User: An arginine stands out from a strand of my target, an RNA-binding S4 domain-containing protein from Hyphomicrobiales. My binder is an antibody Fv, with heavy (HC) and light (LC) chains each numbered sequentially.

Target: MPGTPPPPAGAEPARQRLDKWLWFTRVVKTRSLAARLVTEGHVRVNSVRVETASKAVKPGDVVTVALERHVRVLKVLAGGERRGPAPEAQTLYEDLAPRPSPSAGADAESDADEADG

Starting binder: VH: QVQLQQSGSELVRPGASVKLSCKASGYTFTYQWTHWVKQRPGQGLEWIGTILPGDGSTYYDEKFKNKATLTVDTSSSTAFMQLSSLTSEDSAVYFCTRDEFYGRKFYQFAYWGQGTLVTVSA VL: QAVVTQESALTTSPGETVTLTCRSSTGAITKDNSVNWVQEKPDHFFTGLIGDMNNRVPGVPARFSGSLIGHKAALTITGAQTEDESVYFCALRDDRRRVFGGGTKLTVL

The predicted pose of the binder on its target:
């Protein structure tokens, strides 16, 4: 963990790097893929395109990820501490664009859950 | 085929408020940021603000944060803008416009409503 | 508080290539400004043309392209047609704000 100081007492919500957050939420399988999505311009935070993978997100921010076959629109609820199982990951966000069932989508759960199912 | 249908013209008195509507169809309303834009003759376009219907998040230009209030009703797929304390400076055509995603690309101001004329007269 | 400047008017002829520009008073335009281009046809009929500097909105004819040229954003119409006679606005991002240019009236003779 790069020595990031804790947030000031009684003040601001914790901030978390966008690439880490995308990885902890299981939006992508690896942190390097998360960073690449950001640097290639496929992610917006609060309607603004972000190309810096270390951009901090905080509770209340809306993250939009434009993927090859679908879009994710996620409201940040919390930062994560690890890439846990899917139920834990789902506590980190509210899904504002829930997909119906994973389609015959070639990329069913895998692109939303790269944890290896 | 109109994806954003705006409410009709308004004639209002100074000091009053007005609520404009923008009914969406043909796309998933909750996914796309919806913007409001003001056009006065000879003044070009002014961005007022934006709202994400999925959770009601808003951002405003500082010039409008005490003038305009953006809301949505997701059950009717309708975005609203209330303008308060109207003056003659608020006489304009007001547009709603929305973002789009296609492939892995983003587009802002991709599709526009037809505009609503607001006339503030003494 | 950026001021976004466009040519007030340009004239071209059918078949010609014309380039409209957009500059910011706060400095050179970069990809971080996420420039968009919109077209206004008569009776306040607006359509989006270009998103995010160079992404053509689906359905927009291929003759429209967006780019950076020097310190400015540019909209190029390659092989202008008479129906391209319109007013064209650029909009750029300044932090969370969007700022529109004054618009360029394009005449196609």
């Amino acid at each position: 963990m790069p020595g990031t100081p804790p947030p000031p007492a009684g003040a601001e919500p914790a901030r978390q790097r966008l690439d880490k957050w995308l990885w902890f939420t299981r939006v992508v399988k690896t942190r390097s893929l998360a960073a690449r999505l950001v640097t290639e311009g496929h992610v917006r935070v609060n309607s603004v395109r972000v190309e810096t993978a270390s951009k901090a997100v905080k509770p209340g921010d809306v993250v939009t990820v434009a993927l090859e076959r679908h879009v994710r629109v996620l409201k940040v609820l919390a930062g994560g501490e690890r890439r846990g199982p899917a139920p834990e990951a789902q506590t980190l966000y509210e899904d504002l664009a829930p997909r119906p069932s994973p389609s015959a989508g070639a990329d069913a759960e895998s692109d939303a859950d790269e944890a290896d199912g | 085929q109109v994806q954003l249908q705006q409410s009709g013209s308004e004639l209002v008195r100074p000091g009053a408020s007005v609520k404009l509507s923008c009914k969406a169809s043909g796309y998933t309303f909750t996914y796309q940021w919806t913007h409001w834009v003001k056009q006065r003759p000879g003044q070009g376009l002014e961005w007022i603000g934006t709202i994400l219907p999925g959770d009601g998040s808003t951002y405003y230009d500082e010039k409008f944060k005490n003038k305009a209030t953006l809301t949505v009703d997701t059950s009717s797929s309708t975005a609203f803008m209330q303008l308060s304390s109207l003056t003659s400076e608020d006489s304009a055509v007001y547009f709603c416009t929305r973002d789009e995603f296609y492939g892995r690309k983003f587009y802002q101001f991709a599709y526009w409503g037809q505009g609503t004329l607001v006339t503030v007269s003494a | 508080q950026a001021v976004v400047t466009q040519e007030s008017a340009l004239t071209t002829s059918p078949g010609e290539t014309v380039t409209l520009t957009c500059r910011s008073s706060t400095g050179a335009i970069t990809k971080d400004n996420s420039v968009n281009w919109v077209q206004e046809k008569p009776d306040h009929f607006f359509t989006g043309l270009i998103g995010d500097m160079n992404n053509r909105v689906p359905g927009v004819p291929a003759r429209f392209s967006g780019s950076l040229i020097g310190h400015k954003a540019a909209l190029t119409i390659t092989g202008a047609q008479t129906e391209d006679e319109s007013v064209y606005f650029c909009a750029l991002r300044d932090d969370r704000r969007r700022v529109f240019g004054g618009g360029t009236k394009l005449t196609v003779l």

How should I read the comparisons?

Model: Each mutant is compared with the running best, initially your starting binder. All structures and outcomes are computed, and none is measured in an assay.

User: What about phenylalanine in place of HC Tyr31 and arginine in place of HC Phe106?

Model: The predicted effect is strongly negative, with no reliable pose. Tyr31 rests on target Val71 and Ala97, while Phe106 covers target His42, Val43, Arg44, Thr64 and Ala66. Arginine may clash electrically with Arg44, though neither replacement is isolated.

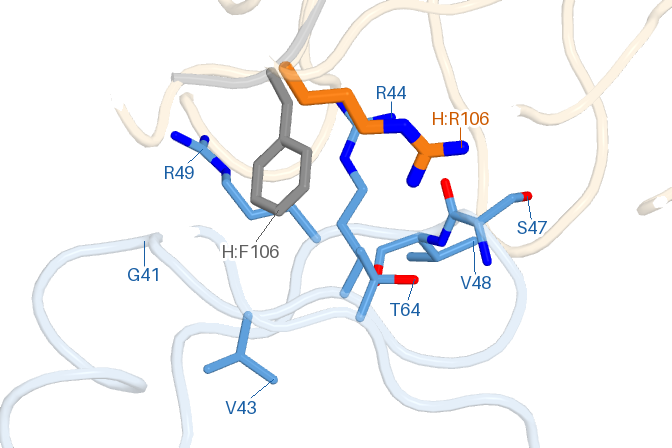
HC Arg106 overlaid on the earlier pose near target Val43 and Arg44, with the old side chain gray, the new orange and the target blue. Dashes in these pictures mark polar contacts in a single prediction; only those that persist from model to model count as bonds in the text.

User: And HC Phe31 with isoleucine in place of HC Leu52?

Model: This is predicted to be very harmful, leaving the pose uncertain. Leu52 lies against target Val62. Isoleucine branches nearer the backbone and might fit poorly, but Phe31 could also be responsible.

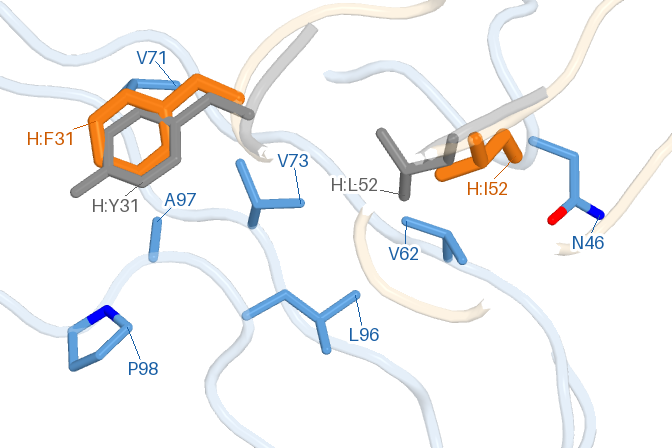
HC Phe31 and Ile52 overlaid on the earlier pose near target Val62 and Val71.

User: Glutamate in place of HC Gly103 and tyrosine in place of HC Phe106?

Model: The predicted effect is sharply negative, without dependable docking. Gly103 grazes target Ala66 and Leu67. A side chain there, or a hydroxyl on ring 106, may crowd the interface.

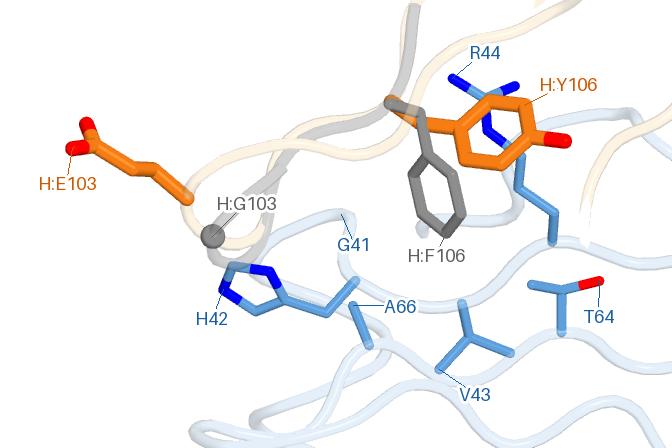
HC Glu103 and Tyr106 near target His42, Arg44 and Ala66.

User: Histidine in place of HC Tyr31 and glutamate in place of HC Tyr107?

Model: The pair is predicted to be very harmful, and placement becomes unreliable. Histidine offers target Val71 less nonpolar surface, and losing Tyr107, which only brushes target Arg44, might unsettle the loop.

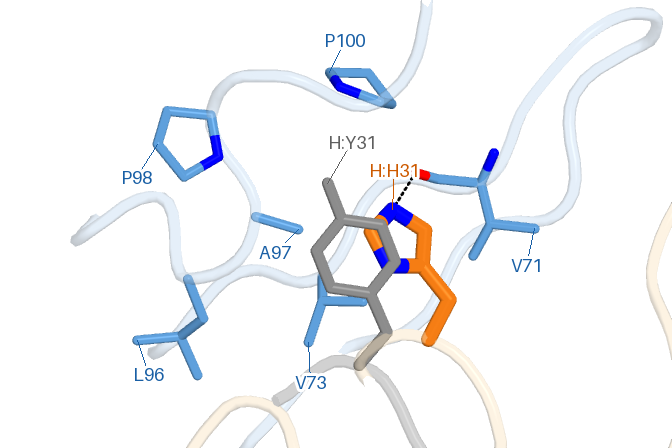
HC His31 near target Val71 and Ala97.

User: Glutamine in place of HC Gly103, again with HC Tyr106?

Model: Again the predicted effect is strongly negative, with no trustworthy pose. Glutamine is neutral, so charge at 103 cannot explain both failures. Added bulk could.

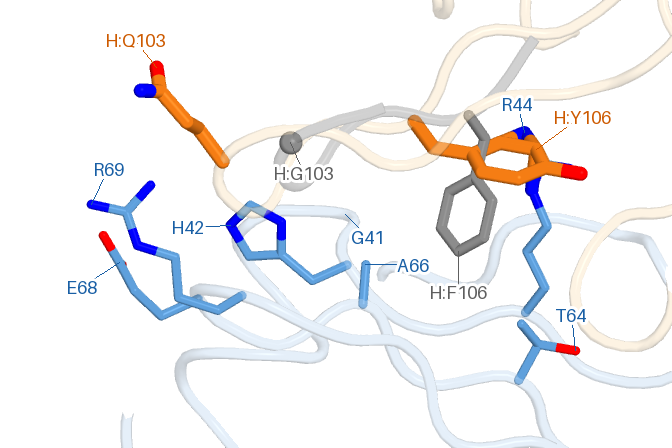
HC Gln103 and Tyr106 near target Arg44, Ala66 and Glu68.

User: Glutamine in place of HC Asp55 and methionine in place of HC Gly103?

Model: These are predicted to be severely harmful, and no clear pose emerges. Asp55 touches target Leu96 and forms a salt bridge with target Lys75, which glutamine cannot reproduce. Methionine also adds bulk at 103.

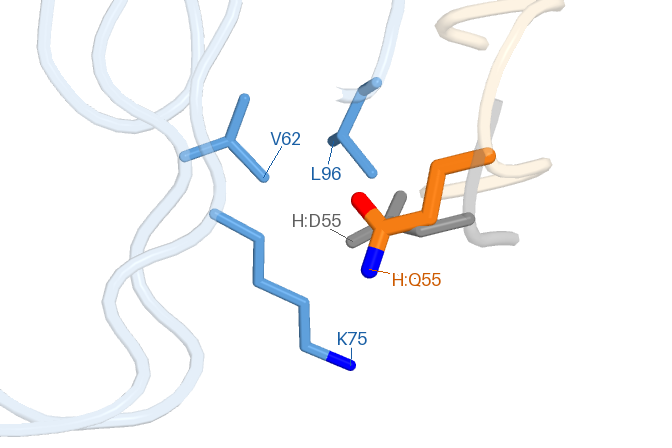
HC Gln55 near target Lys75 and Leu96.

User: HC Phe31 with tyrosine in place of HC Phe101?

Model: This is predicted to be harmless, with no real gain, so the running best stands. Phe31 retains target Val71 and Ala97. Tyr101 keeps target Val71 and adds Ala66, while HC Asp55 loses some packing against target Lys75. The hydroxyl at 31 seems dispensable here, pointing suspicion at Arg106 and Ile52 earlier.

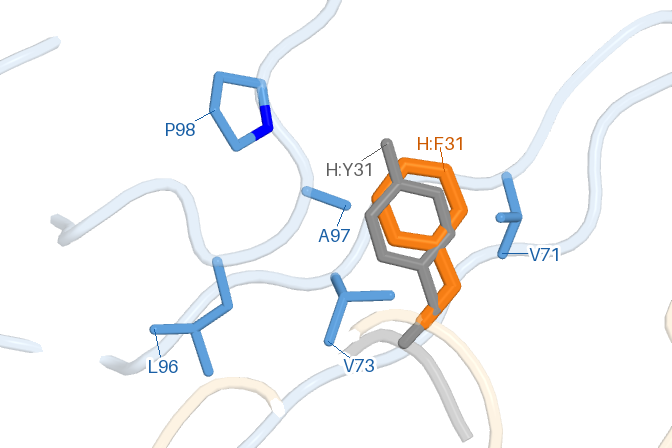
HC Phe31 near target Val71, Val73 and Ala97.

User: Histidine in place of HC Trp33 and phenylalanine in place of LC Asp95?

Model: The predicted effect is heavily negative, and docking is uncertain. Trp33 spans target Asn46, Ser47 and Val62, whereas Asp95 has no lasting contact. Shrinking the ring is the likelier cause.

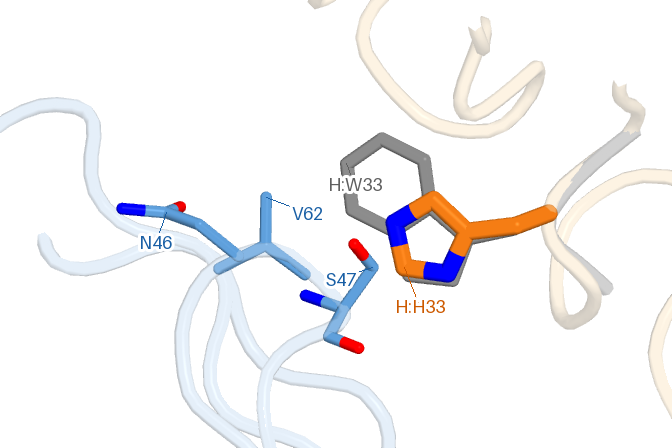
HC His33 overlaid on the earlier pose near target Asn46, Ser47 and Val62.

User: Asparagine in place of HC Gln108 and serine in place of LC Asp32?

Model: The predicted effect is positive, and this becomes the running best. Gln108 only skims target Arg44 and Ser47, but the shorter Asn108 hydrogen-bonds to Arg44. Ser32 removes a negative charge beside target Glu51, and LC Lys31 no longer crowds the like-charged target Arg49. Either replacement could carry the gain.

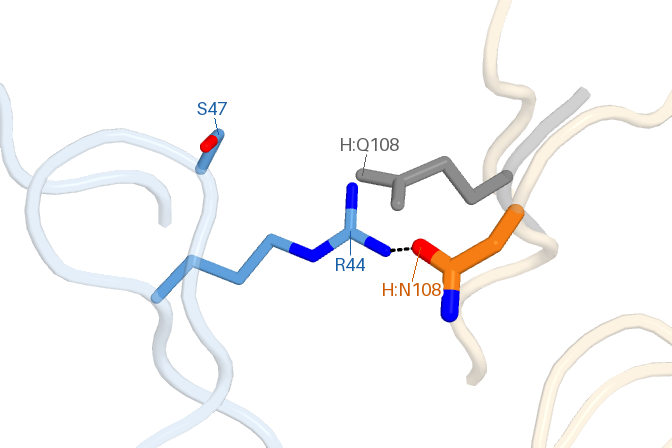
HC Asn108 near target Arg44 and Ser47.

User: Lysine in place of HC Tyr31 and glutamate in place of HC Gln32?

Model: Together they are predicted to be very harmful, with no convincing pose. Gln32 has no regular target contact, while lysine puts a charge where a ring meets target Val71, probably a poor match.

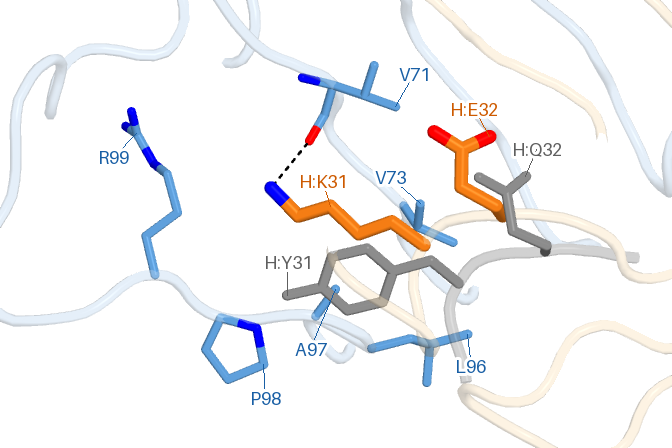
HC Lys31 and Glu32, with target Val71, Val73 and Ala97.

User: HC Glu32 with leucine in place of HC Glu100?

Model: The predicted effect is strongly negative, and the pose is unresolved. Neither original residue touches the target consistently, so the contacts offer no explanation.

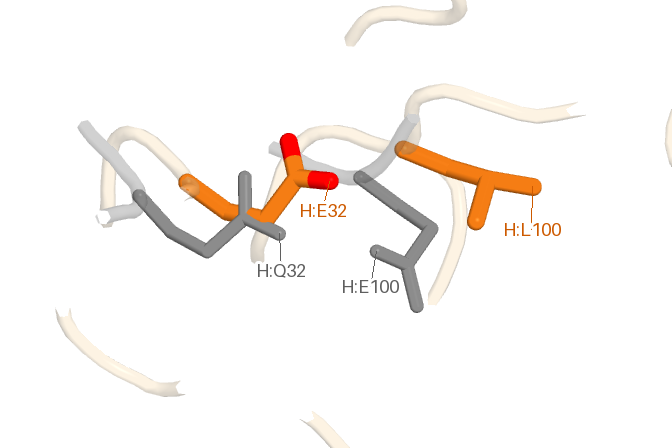
HC Glu32 and Leu100, with no target residue close enough to draw.

User: Arginine in place of HC Tyr31 and glycine in place of HC Leu52?

Model: This is predicted to be highly harmful, leaving no credible placement. It removes the ring on target Val71 and the side chain on target Val62, probably sacrificing nonpolar packing at both.

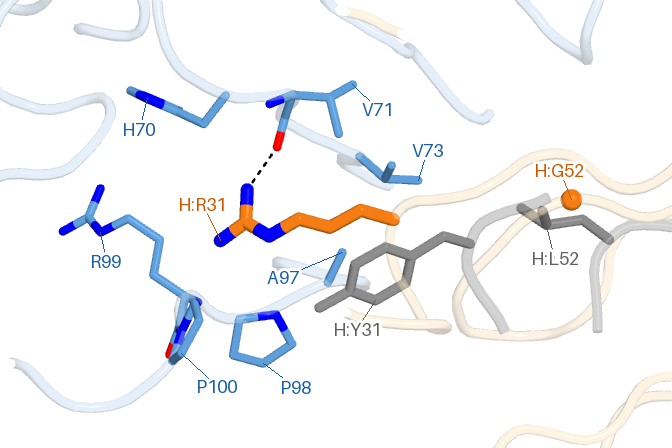
HC Arg31 and Gly52, with target Val71, Val73 and Ala97.

User: Glutamate in place of HC Arg104 and arginine in place of HC Tyr107?

Model: The predicted effect is steeply negative, with docking in doubt. Arg104 pairs with target Glu40, hydrogen-bonds to His42 and lies along Leu67 and Glu68. Glutamate would face those acids, and Arg107 might repel target Arg44.

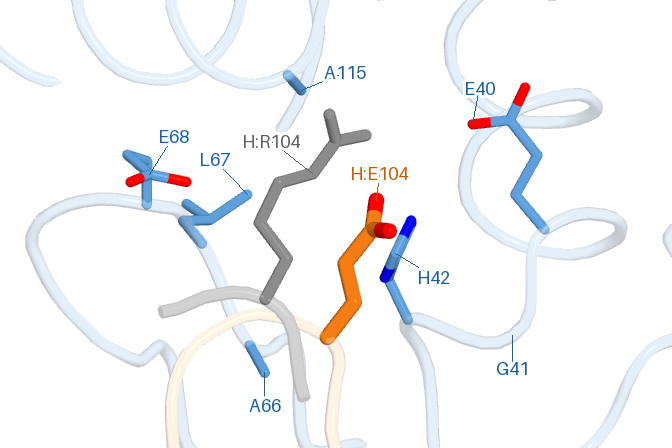
HC Glu104 overlaid on the earlier pose near target Glu40, His42 and Glu68.

User: Glycine in place of HC Tyr31 and proline in place of LC Asp52?

Model: The combination is predicted to be very harmful, and no stable pose appears. Glycine gives up the ring's packing, and proline cannot keep Asp52's salt bridge with target Arg49. Either loss might suffice.

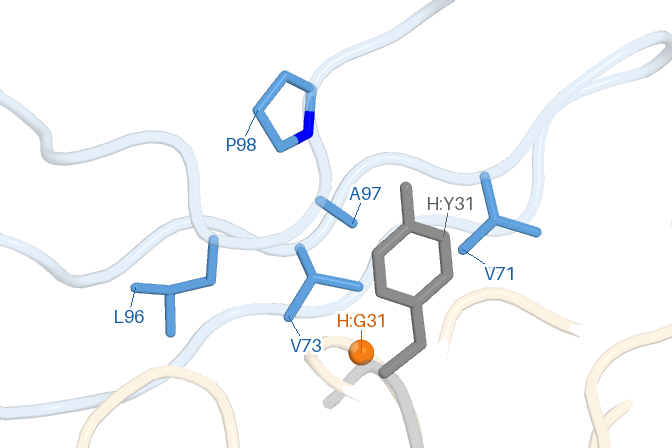
HC Gly31 near target Val71 and Ala97.

User: HC Glu32 with isoleucine in place of HC Phe101?

Model: This is predicted to be helpful, and becomes the running best. Ile101 keeps the contact with target Val71, and Glu32 now just reaches the oppositely charged target Arg44. HC Tyr31 gains target Val73, and HC Trp33 hydrogen-bonds to target Asn46's backbone. Glu32's earlier failures therefore seem to depend on its partners.

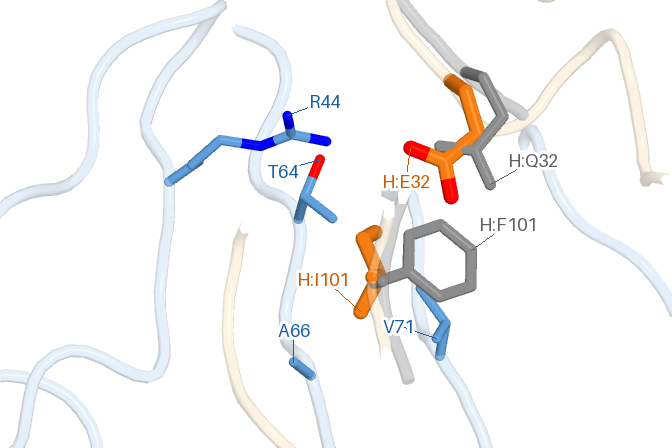
HC Ile101 and Glu32 near target Arg44, Ala66 and Val71.

User: HC Leu100 with leucine in place of LC Arg93?

Model: The predicted effect is positive, giving a new running best. Position 100 still makes no consistent contact. Leu93 sits on target Val48 as arginine does, plausibly a better nonpolar match, though the credit cannot be divided. Glu32 and Leu100, which fail together earlier, are tolerated in this setting.

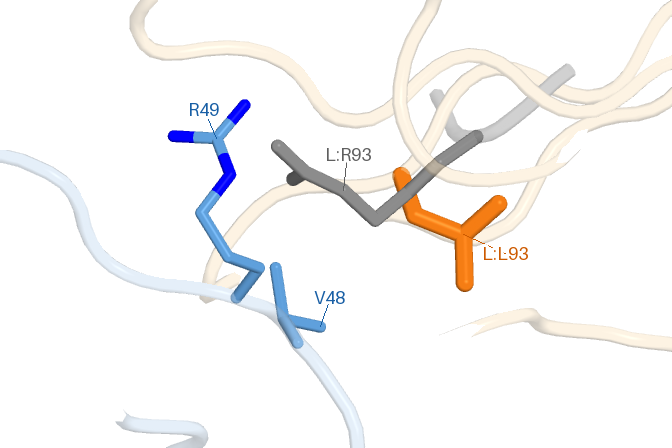
LC Leu93 near target Val48 and Arg49.

User: Which design is best overall?

Model: That one, predicted to be far better than the start, with a confidently modelled interface. It carries HC Glu32, Leu100, Ile101 and Asn108, plus LC Ser32 and Leu93.

Final binder: VH: QVQLQQSGSELVRPGASVKLSCKASGYTFTYEWTHWVKQRPGQGLEWIGTILPGDGSTYYDEKFKNKATLTVDTSSSTAFMQLSSLTSEDSAVYFCTRDLIYGRKFYNFAYWGQGTLVTVSA VL: QAVVTQESALTTSPGETVTLTCRSSTGAITKSNSVNWVQEKPDHFFTGLIGDMNNRVPGVPARFSGSLIGHKAALTITGAQTEDESVYFCALLDDRRRVFGGGTKLTVL

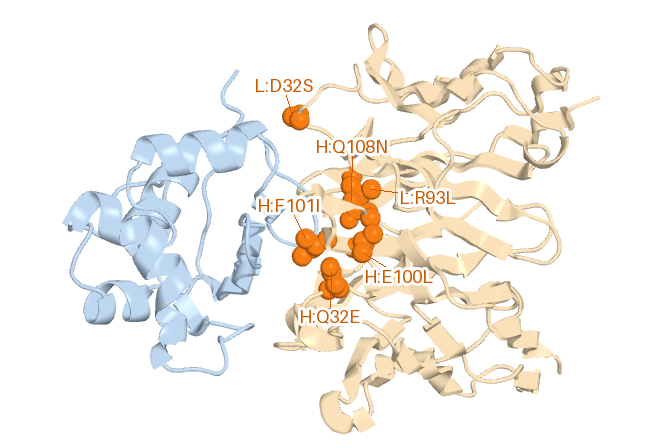
The final complex, with the target pale blue, the binder pale orange and side chains differing from the start as orange spheres.

User: What does this target want from a binder?

Model: The predictions favor surrounding target Arg44 with nonpolar packing from HC Phe106 and Ile101, plus a salt bridge from HC Glu32. They favor tyrosine or phenylalanine at HC 31 near target Val73 and Ala97, HC Trp33 and Leu52 over target Val62, and leucine at LC 93 on target Val48.

Around that core, they favor acids at HC 55 and LC 52 for target Lys75 and Arg49, HC Arg104 along target His42 and Glu68, and a short amide at HC 108, which finally hydrogen-bonds to target Ser47's backbone.

They disfavor bulk at HC 103, charged or smaller residues at HC 31, replacing Phe106, and like charges facing each other. Because every replacement comes paired with another, these single-position preferences remain inferences.